# Substitutions in a minibinder against a bacterial nucleotidyltransferase domain protein

The starting design was a helical minibinder of 90 residues, modelled against a bacterial polymerase beta nucleotidyltransferase domain-containing protein. It lay across an arginine-rich helix of the target and the neighbouring loops and strand. All structures and binding effects described here were inferred by computation, and none was measured.

Target sequence: MSVVWEITPQKVQKVIRKIIETSHPRKIILFGSFVRGDMHTSSDLDILVVTGDDIKNTRRESIRIRRALKGIIMSMDILVVPESKLEELANVPGLIYREVLRYGKVVYESSR

Starting binder sequence: SDPEVFVDFIKKGEDDDELYEAVENASEEEARKLVKAKLREVLAEVAKKRGLSEKDVARIVLGIASKPKNRGILNFFGHMAPDILKELLQ

Binder helix 1 ran past target Val4, Trp5 and Ile73, while the acidic helix 2 faced target Arg60, Ile63, Arg67 and Lys70. Helix 5 and the loop before it reached target Ser43, Asp44 and the stretch from Met74 to Asp77. Binder Pro3, Phe6, Ile64, Asn70 and Ile73 gathered around target Trp5.

## Step 1: Y20L

Binder Tyr20, in helix 2, rested against target Arg67. Replacing it with leucine was predicted to weaken binding, and the starting design was retained. The variant could not be placed reliably on the target. A flat aromatic ring may support the arginine side chain better than a shorter, branched leucine can.

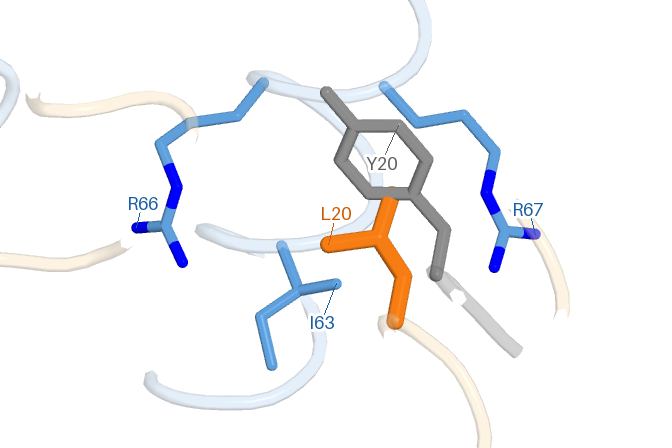
Y20L with target Ile63, Arg66 and Arg67, showing the old side chain in gray, the new one in orange and target residues in blue. These views use one predicted model apiece and draw its polar contacts as dashes; the description keeps to bonds found in a majority of the models.

## Step 2: E14Q

Binder Glu14, in helix 1, packed against target Lys70 and hydrogen-bonded to the backbone of Gly71. With glutamine there, predicted binding was stronger, and E14Q was carried forward.

Gln14 kept both contacts. Elsewhere, binder Gly72 gained a backbone hydrogen bond with target Met76, and binder Glu24 reached target Arg64, while binder Asp15 and Asp17 lost salt bridges to target Lys70 and Arg67, respectively. A neutral amide may suit this site because it can donate a hydrogen bond and is easier to bury than a carboxylate.

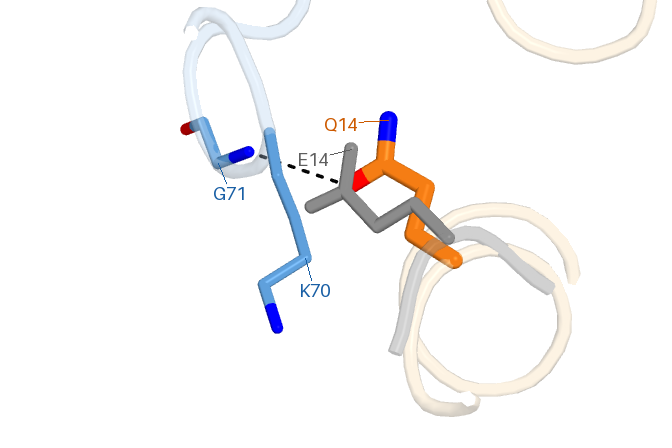
E14Q beside target Lys70 and Gly71.

## Step 3: F77Y

Binder Phe77, in helix 5, had no lasting contact with the target. The modelled interface deteriorated when it became tyrosine, and the substitution was dropped. Tyr77 did not engage the target either. Some polar contacts appeared elsewhere, but binder Phe76 left target Arg66 and Lys70, and the backbone bond to target Met76 disappeared. The added hydroxyl may have altered the seating of helix 5.

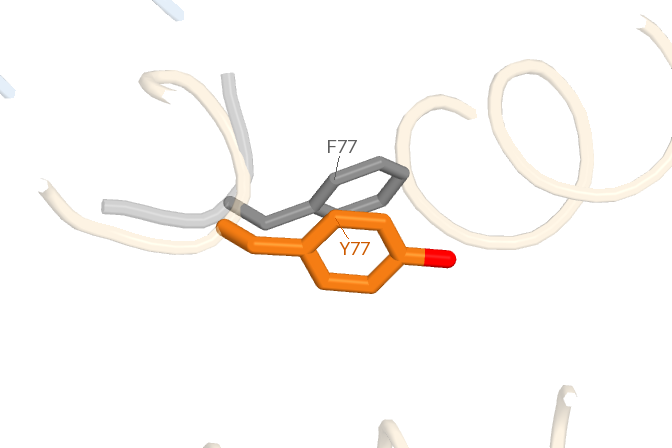
F77Y, with no target residue near enough to draw.

## Step 4: F6N

Binder Phe6, in helix 1, lay against target Trp5. Asparagine in its place was predicted to be strongly deleterious, so phenylalanine stayed. No dependable bound arrangement emerged. A small polar amide probably could not replace the broad nonpolar surface that had covered the tryptophan ring.

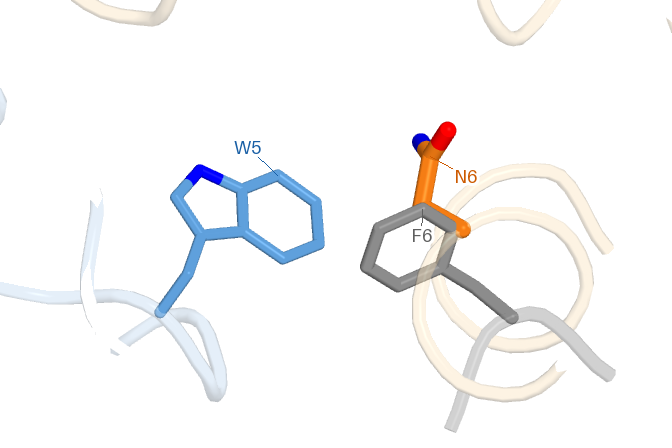
F6N next to target Trp5.

## Step 5: E24R

In helix 2, binder Glu24 touched target Arg60, Ile63 and Arg64 and formed a salt bridge with Arg67. Changing it to arginine made predicted binding much weaker than for the best design so far, and the change was discarded. The variant's position on the target was uncertain. Reversing the charge amid these arginines likely turned attraction into repulsion.

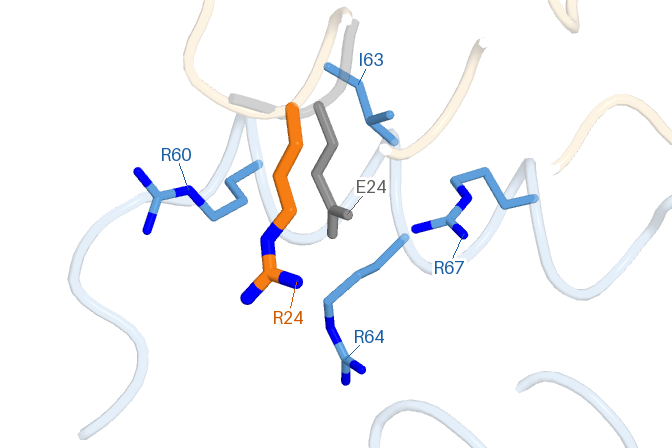
E24R laid onto the earlier design's pose, with target Arg60, Ile63, Arg64 and Arg67.

## Step 6: Q14T and F76K

This step put threonine in place of binder Gln14, which contacted target Lys70 and Gly71, and lysine in place of binder Phe76, which leaned from helix 5 onto target Arg66 and Lys70. The pair was predicted to weaken binding greatly and was not kept.

The model gave no trustworthy placement. Lysine would bring positive charge to a basic patch, and threonine might be too short to reach the target backbone, but their effects could not be separated.

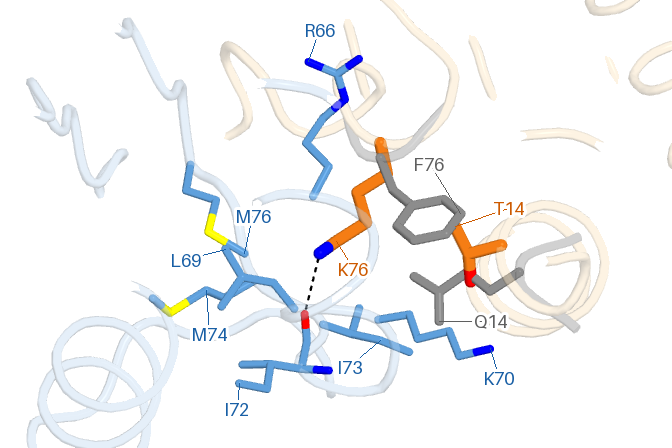
Q14T and F76K with target Arg66, Lys70, Ile73, Met74 and nearby residues.

## Step 7: E4D

Binder Glu4, early in helix 1, made no persistent target contact. Shortening it to aspartate was predicted to be beneficial, and E4D joined E14Q in the best design so far. Asp4 also stayed clear of the target, although binder Ile73 gained packing against target Met74. The contacts offered no direct explanation for the gain.

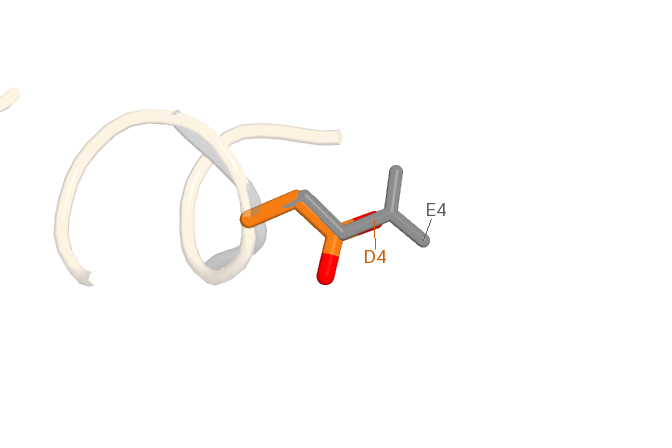
E4D, with no target residue within drawing range.

## Step 8: A58Q

Binder Ala58 sat in helix 4 without a regular partner on the target. Predicted binding was weaker with glutamine, so alanine remained. Gln58 found no partner either, and the contact between binder Ile73 and target Met74 was lost. Any effect of the larger side chain was presumably indirect.

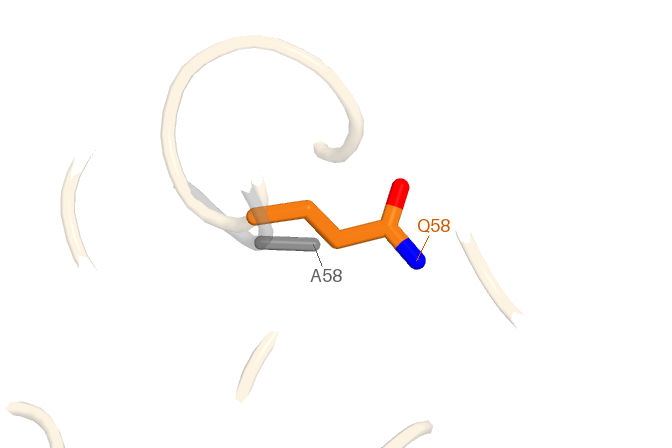
A58Q, with no target residue close enough to show.

## Step 9: N70Q and I73L

Binder Asn70, in the loop before helix 5, hydrogen-bonded to target Trp5. Binder Ile73, within that helix, packed against target Trp5 and Met74 and made a backbone hydrogen bond to Ser75. When they became glutamine and leucine, respectively, the modelled interface improved, and both substitutions were adopted.

Gln70 kept the hydrogen bond and also packed against target Trp5. Leu73 lay against target Trp5, Met74 and Ser75 without the earlier backbone bond, and binder Val7 reached target Ile73. The longer amide and the shifted branch point may have fitted the tryptophan's surroundings better, though neither could be credited alone.

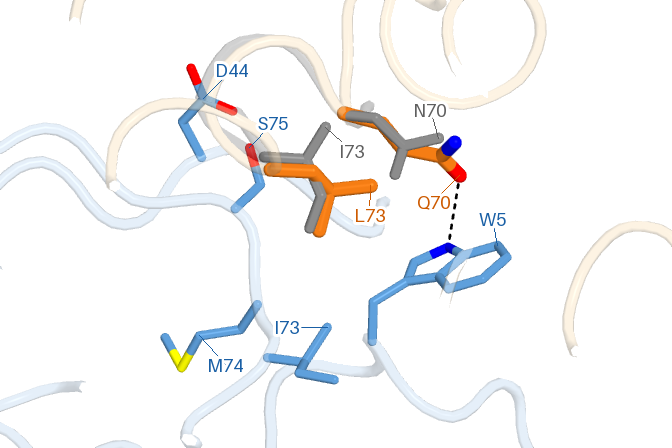
N70Q and I73L with target Trp5, Asp44, Ile73, Met74 and Ser75.

## Step 10: P3E

Binder Pro3, at the start of helix 1, rested on target Trp5. Glutamate here was predicted to weaken binding sharply and was rejected. Glu3 touched target Val4 and Trp5 and hydrogen-bonded to the Val4 backbone, while binder Phe76 lost target Lys70. Despite the added local contacts, a flexible, charged side chain probably suited this nonpolar patch less well than the rigid proline ring.

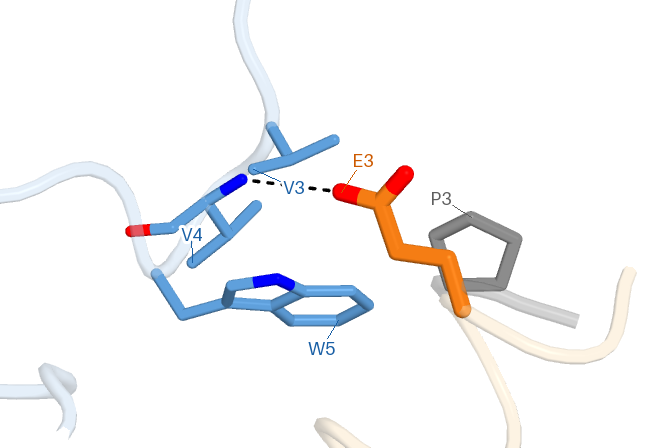
P3E beside target Val3, Val4 and Trp5.

## Step 11: P3E and Q70N

The substitution of binder Pro3 by glutamate was paired with a return of Gln70 to asparagine. Both outgoing residues packed against target Trp5, and Gln70 also hydrogen-bonded to it. Predicted binding was far weaker, and neither change was retained.

Glu3 still touched the tryptophan, whereas Asn70 kept only the hydrogen bond. Because P3E had already caused a large predicted loss alone, this step said little about Q70N.

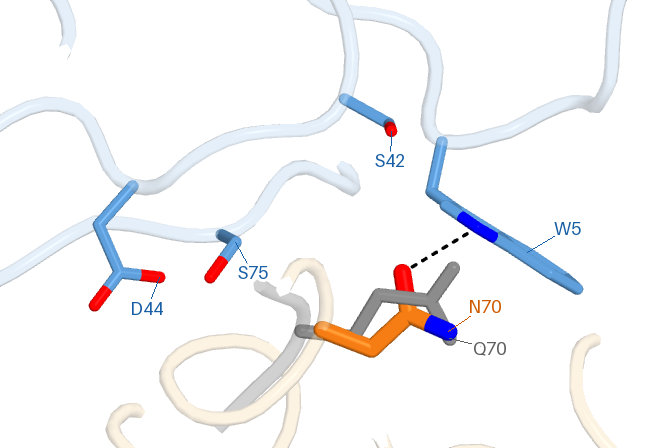
Q70N with target Trp5, Ser42, Asp44 and Ser75.

## Step 12: F77Y

Binder Phe77, still without a stable target contact, was changed to tyrosine in a design that now included Asp4, Gln70 and Leu73. The substitution was predicted to be deleterious and was set aside. Tyr77 stayed off the target. Binder Asp17 gained a salt bridge to target Arg67 as binder Glu24 lost its own, and binder Phe76 again left target Arg66, suggesting a disturbance passed through neighbouring residues.

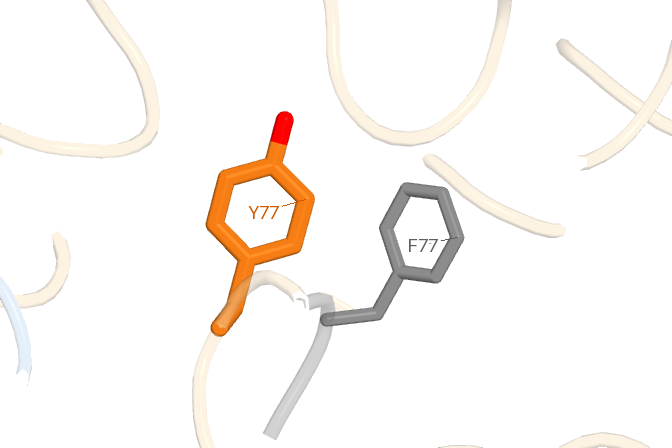
F77Y, with no target residue near enough to appear.

## Step 13: Q14E

Binder Gln14, which lay against target Lys70 and bonded to the Gly71 backbone, was returned to glutamate. The modelled interface deteriorated markedly, so glutamine was kept. Glu14 held both contacts and added a backbone hydrogen bond to target Arg67, but binder Glu24 lost target Arg64. Together with step 2, this pointed to a preference for the neutral amide, even beside a lysine.

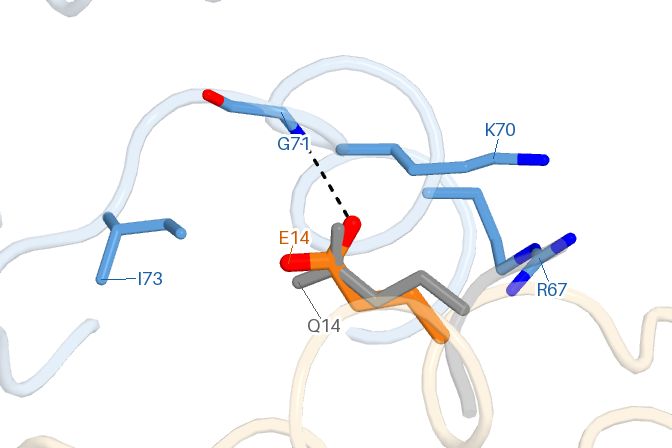
Q14E with target Arg67, Lys70, Gly71 and Ile73.

## Step 14: N75D

Binder Asn75, in helix 5, hydrogen-bonded through its backbone to target Arg66 and through its side chain to the backbone of target Met76. Aspartate was predicted to be highly deleterious and was not carried forward. The complex could not be modelled with confidence. Aspartate has nearly the same shape but lacks the amide's hydrogen-bond donor, which the target backbone may have required.

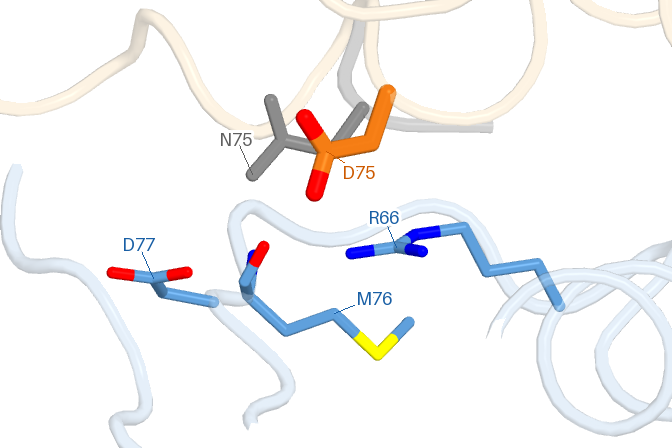
N75D near target Arg66, Met76 and Asp77.

## Step 15: K36R and P82L

Binder Lys36 in helix 3 became arginine, and Pro82 in helix 6 became leucine; neither had consistently touched the target. Together they were predicted to weaken binding substantially, leaving the best design so far unchanged.

The new residues also stayed off the interface. Target Arg67 exchanged its salt bridge with binder Glu24 for bridges with Asp17 and Glu21, and binder Phe76 lost target Arg66 and Lys70. A shift in the binder's own helix packing was plausible, but could not be assigned to either substitution.

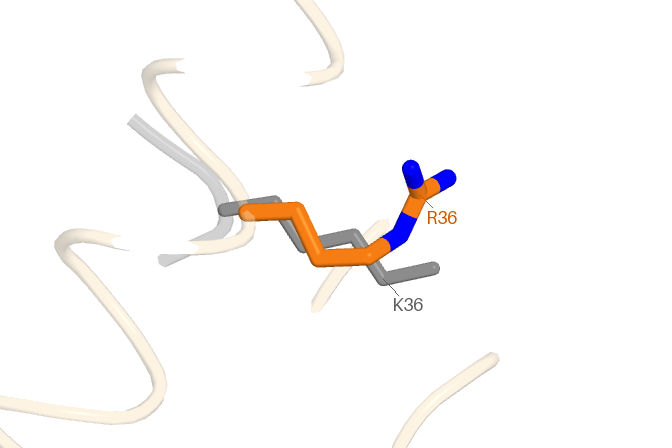
K36R, with no target residue close enough to draw.

## Step 16: E28D

Binder Glu28, in helix 3, packed against target Arg59. With the shorter aspartate, predicted binding was weaker, and the substitution was dropped. Asp28 nevertheless formed a salt bridge with that arginine. Such a pair may not repay the cost of displacing water, though the contacts alone did not explain the loss.

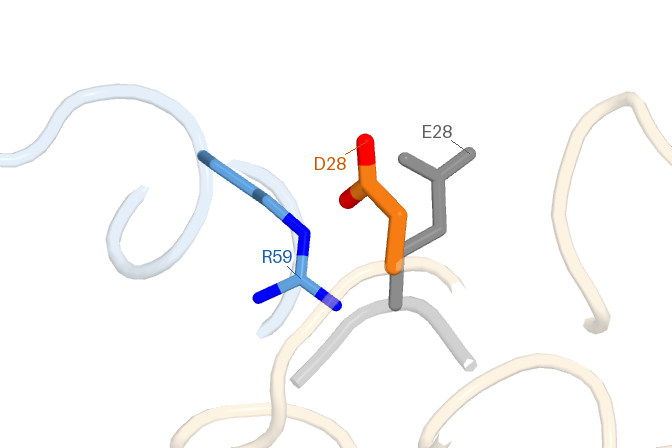
E28D beside target Arg59.

## Step 17: E28Q

The same binder Glu28, resting against target Arg59, was next replaced by glutamine. This was predicted to strengthen binding, and E28Q entered the best design so far.

Gln28 only grazed the arginine. Binder Val23 gained contact with target Ile63 and binder Lys69 with target Ser42, while binder Val7 lost target Ile73. Taken with step 16, this suggested that charge pairing here was of little value, and that a neutral residue may have let nearby helix 2 settle better.

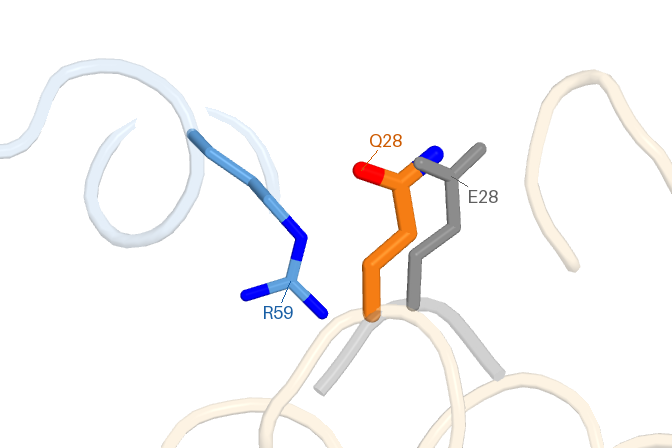
E28Q beside target Arg59.

## Step 18: F77Y

With Gln28 in place, tyrosine was again substituted for binder Phe77, which still had no sustained target contact. Predicted binding was much weaker, and phenylalanine stayed. Tyr77 gained no partner. Binder Asp17 reached target Arg67, but binder Val23 lost target Ile63, and binder Glu24 lost its packing with target Arg64 and its bridge to Arg67. The hydroxyl may have been poorly accommodated within the binder in all three backgrounds.

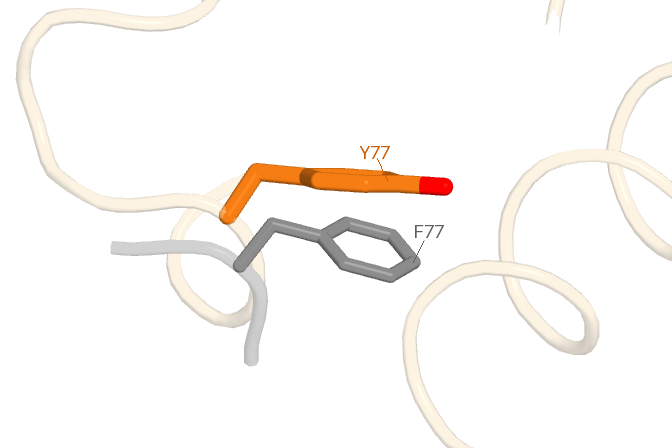
F77Y, with no target residue in drawing range.

## Step 19: E21D and Q70M

Binder Glu21 in helix 2, which just brushed target Arg67, became aspartate, and binder Gln70, which lay against target Trp5 and Ser42, became methionine. The modelled interface deteriorated severely, and both were discarded. No reliable pose was found. Methionine removed a polar amide beside the target loops and aspartate shortened the reach toward the arginine, so either or both could have been responsible.

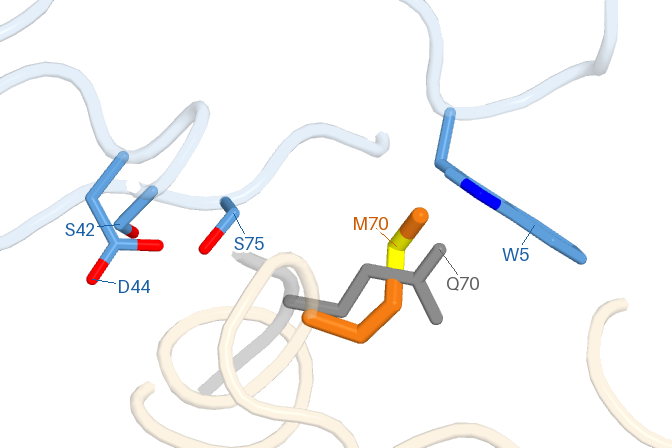
Q70M with target Trp5, Ser42, Asp44 and Ser75.

## The resulting design

The best design overall came from step 17 and carried E4D, E14Q, E28Q, N70Q and I73L. Its predicted binding was far stronger than that of the starting design, and its interface was modelled with confidence.

Final binder sequence: SDPDVFVDFIKKGQDDDELYEAVENASQEEARKLVKAKLREVLAEVAKKRGLSEKDVARIVLGIASKPKQRGLLNFFGHMAPDILKELLQ

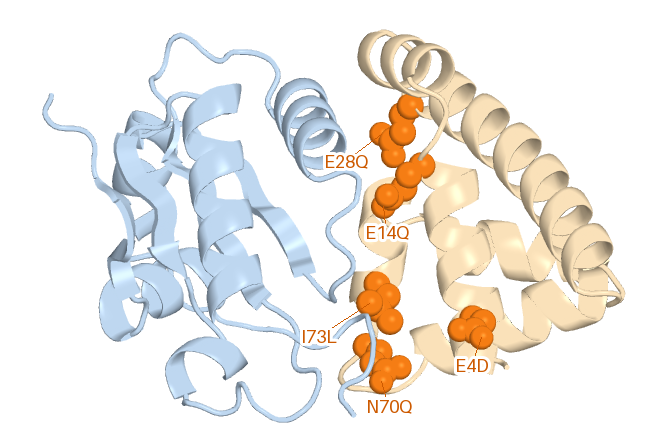
The whole final complex, with the target in pale blue, the binder in pale orange and side chains that differ from the start as orange spheres.

## What this target wants from a binder

The predictions favored a largely nonpolar enclosure for target Trp5, built from binder Pro3, Phe6, Ile64 and Leu73 and edged by Gln70, with the last two supported only as a pair. Against the target backbone at Gly71 and Met76, they favored neutral amides at binder positions 14 and 75.

Along the target's basic helix, the preferred binder residues were an acid at position 24 and aromatic rings at 20 and 76, although position 76 was never changed alone. Negative charge was not favored everywhere, since glutamine outperformed both acids at binder position 28. Away from the interface, the predictions preferred binder Asp4, Ala58 and Phe77.

The changes to avoid in the binder, by these predictions, were a charged or small polar residue at 3 or 6, leucine at 20, positive charge at 24, acids at 14, 28 or 75, and tyrosine at 77. An extra salt bridge or hydrogen bond did not by itself mean stronger predicted binding.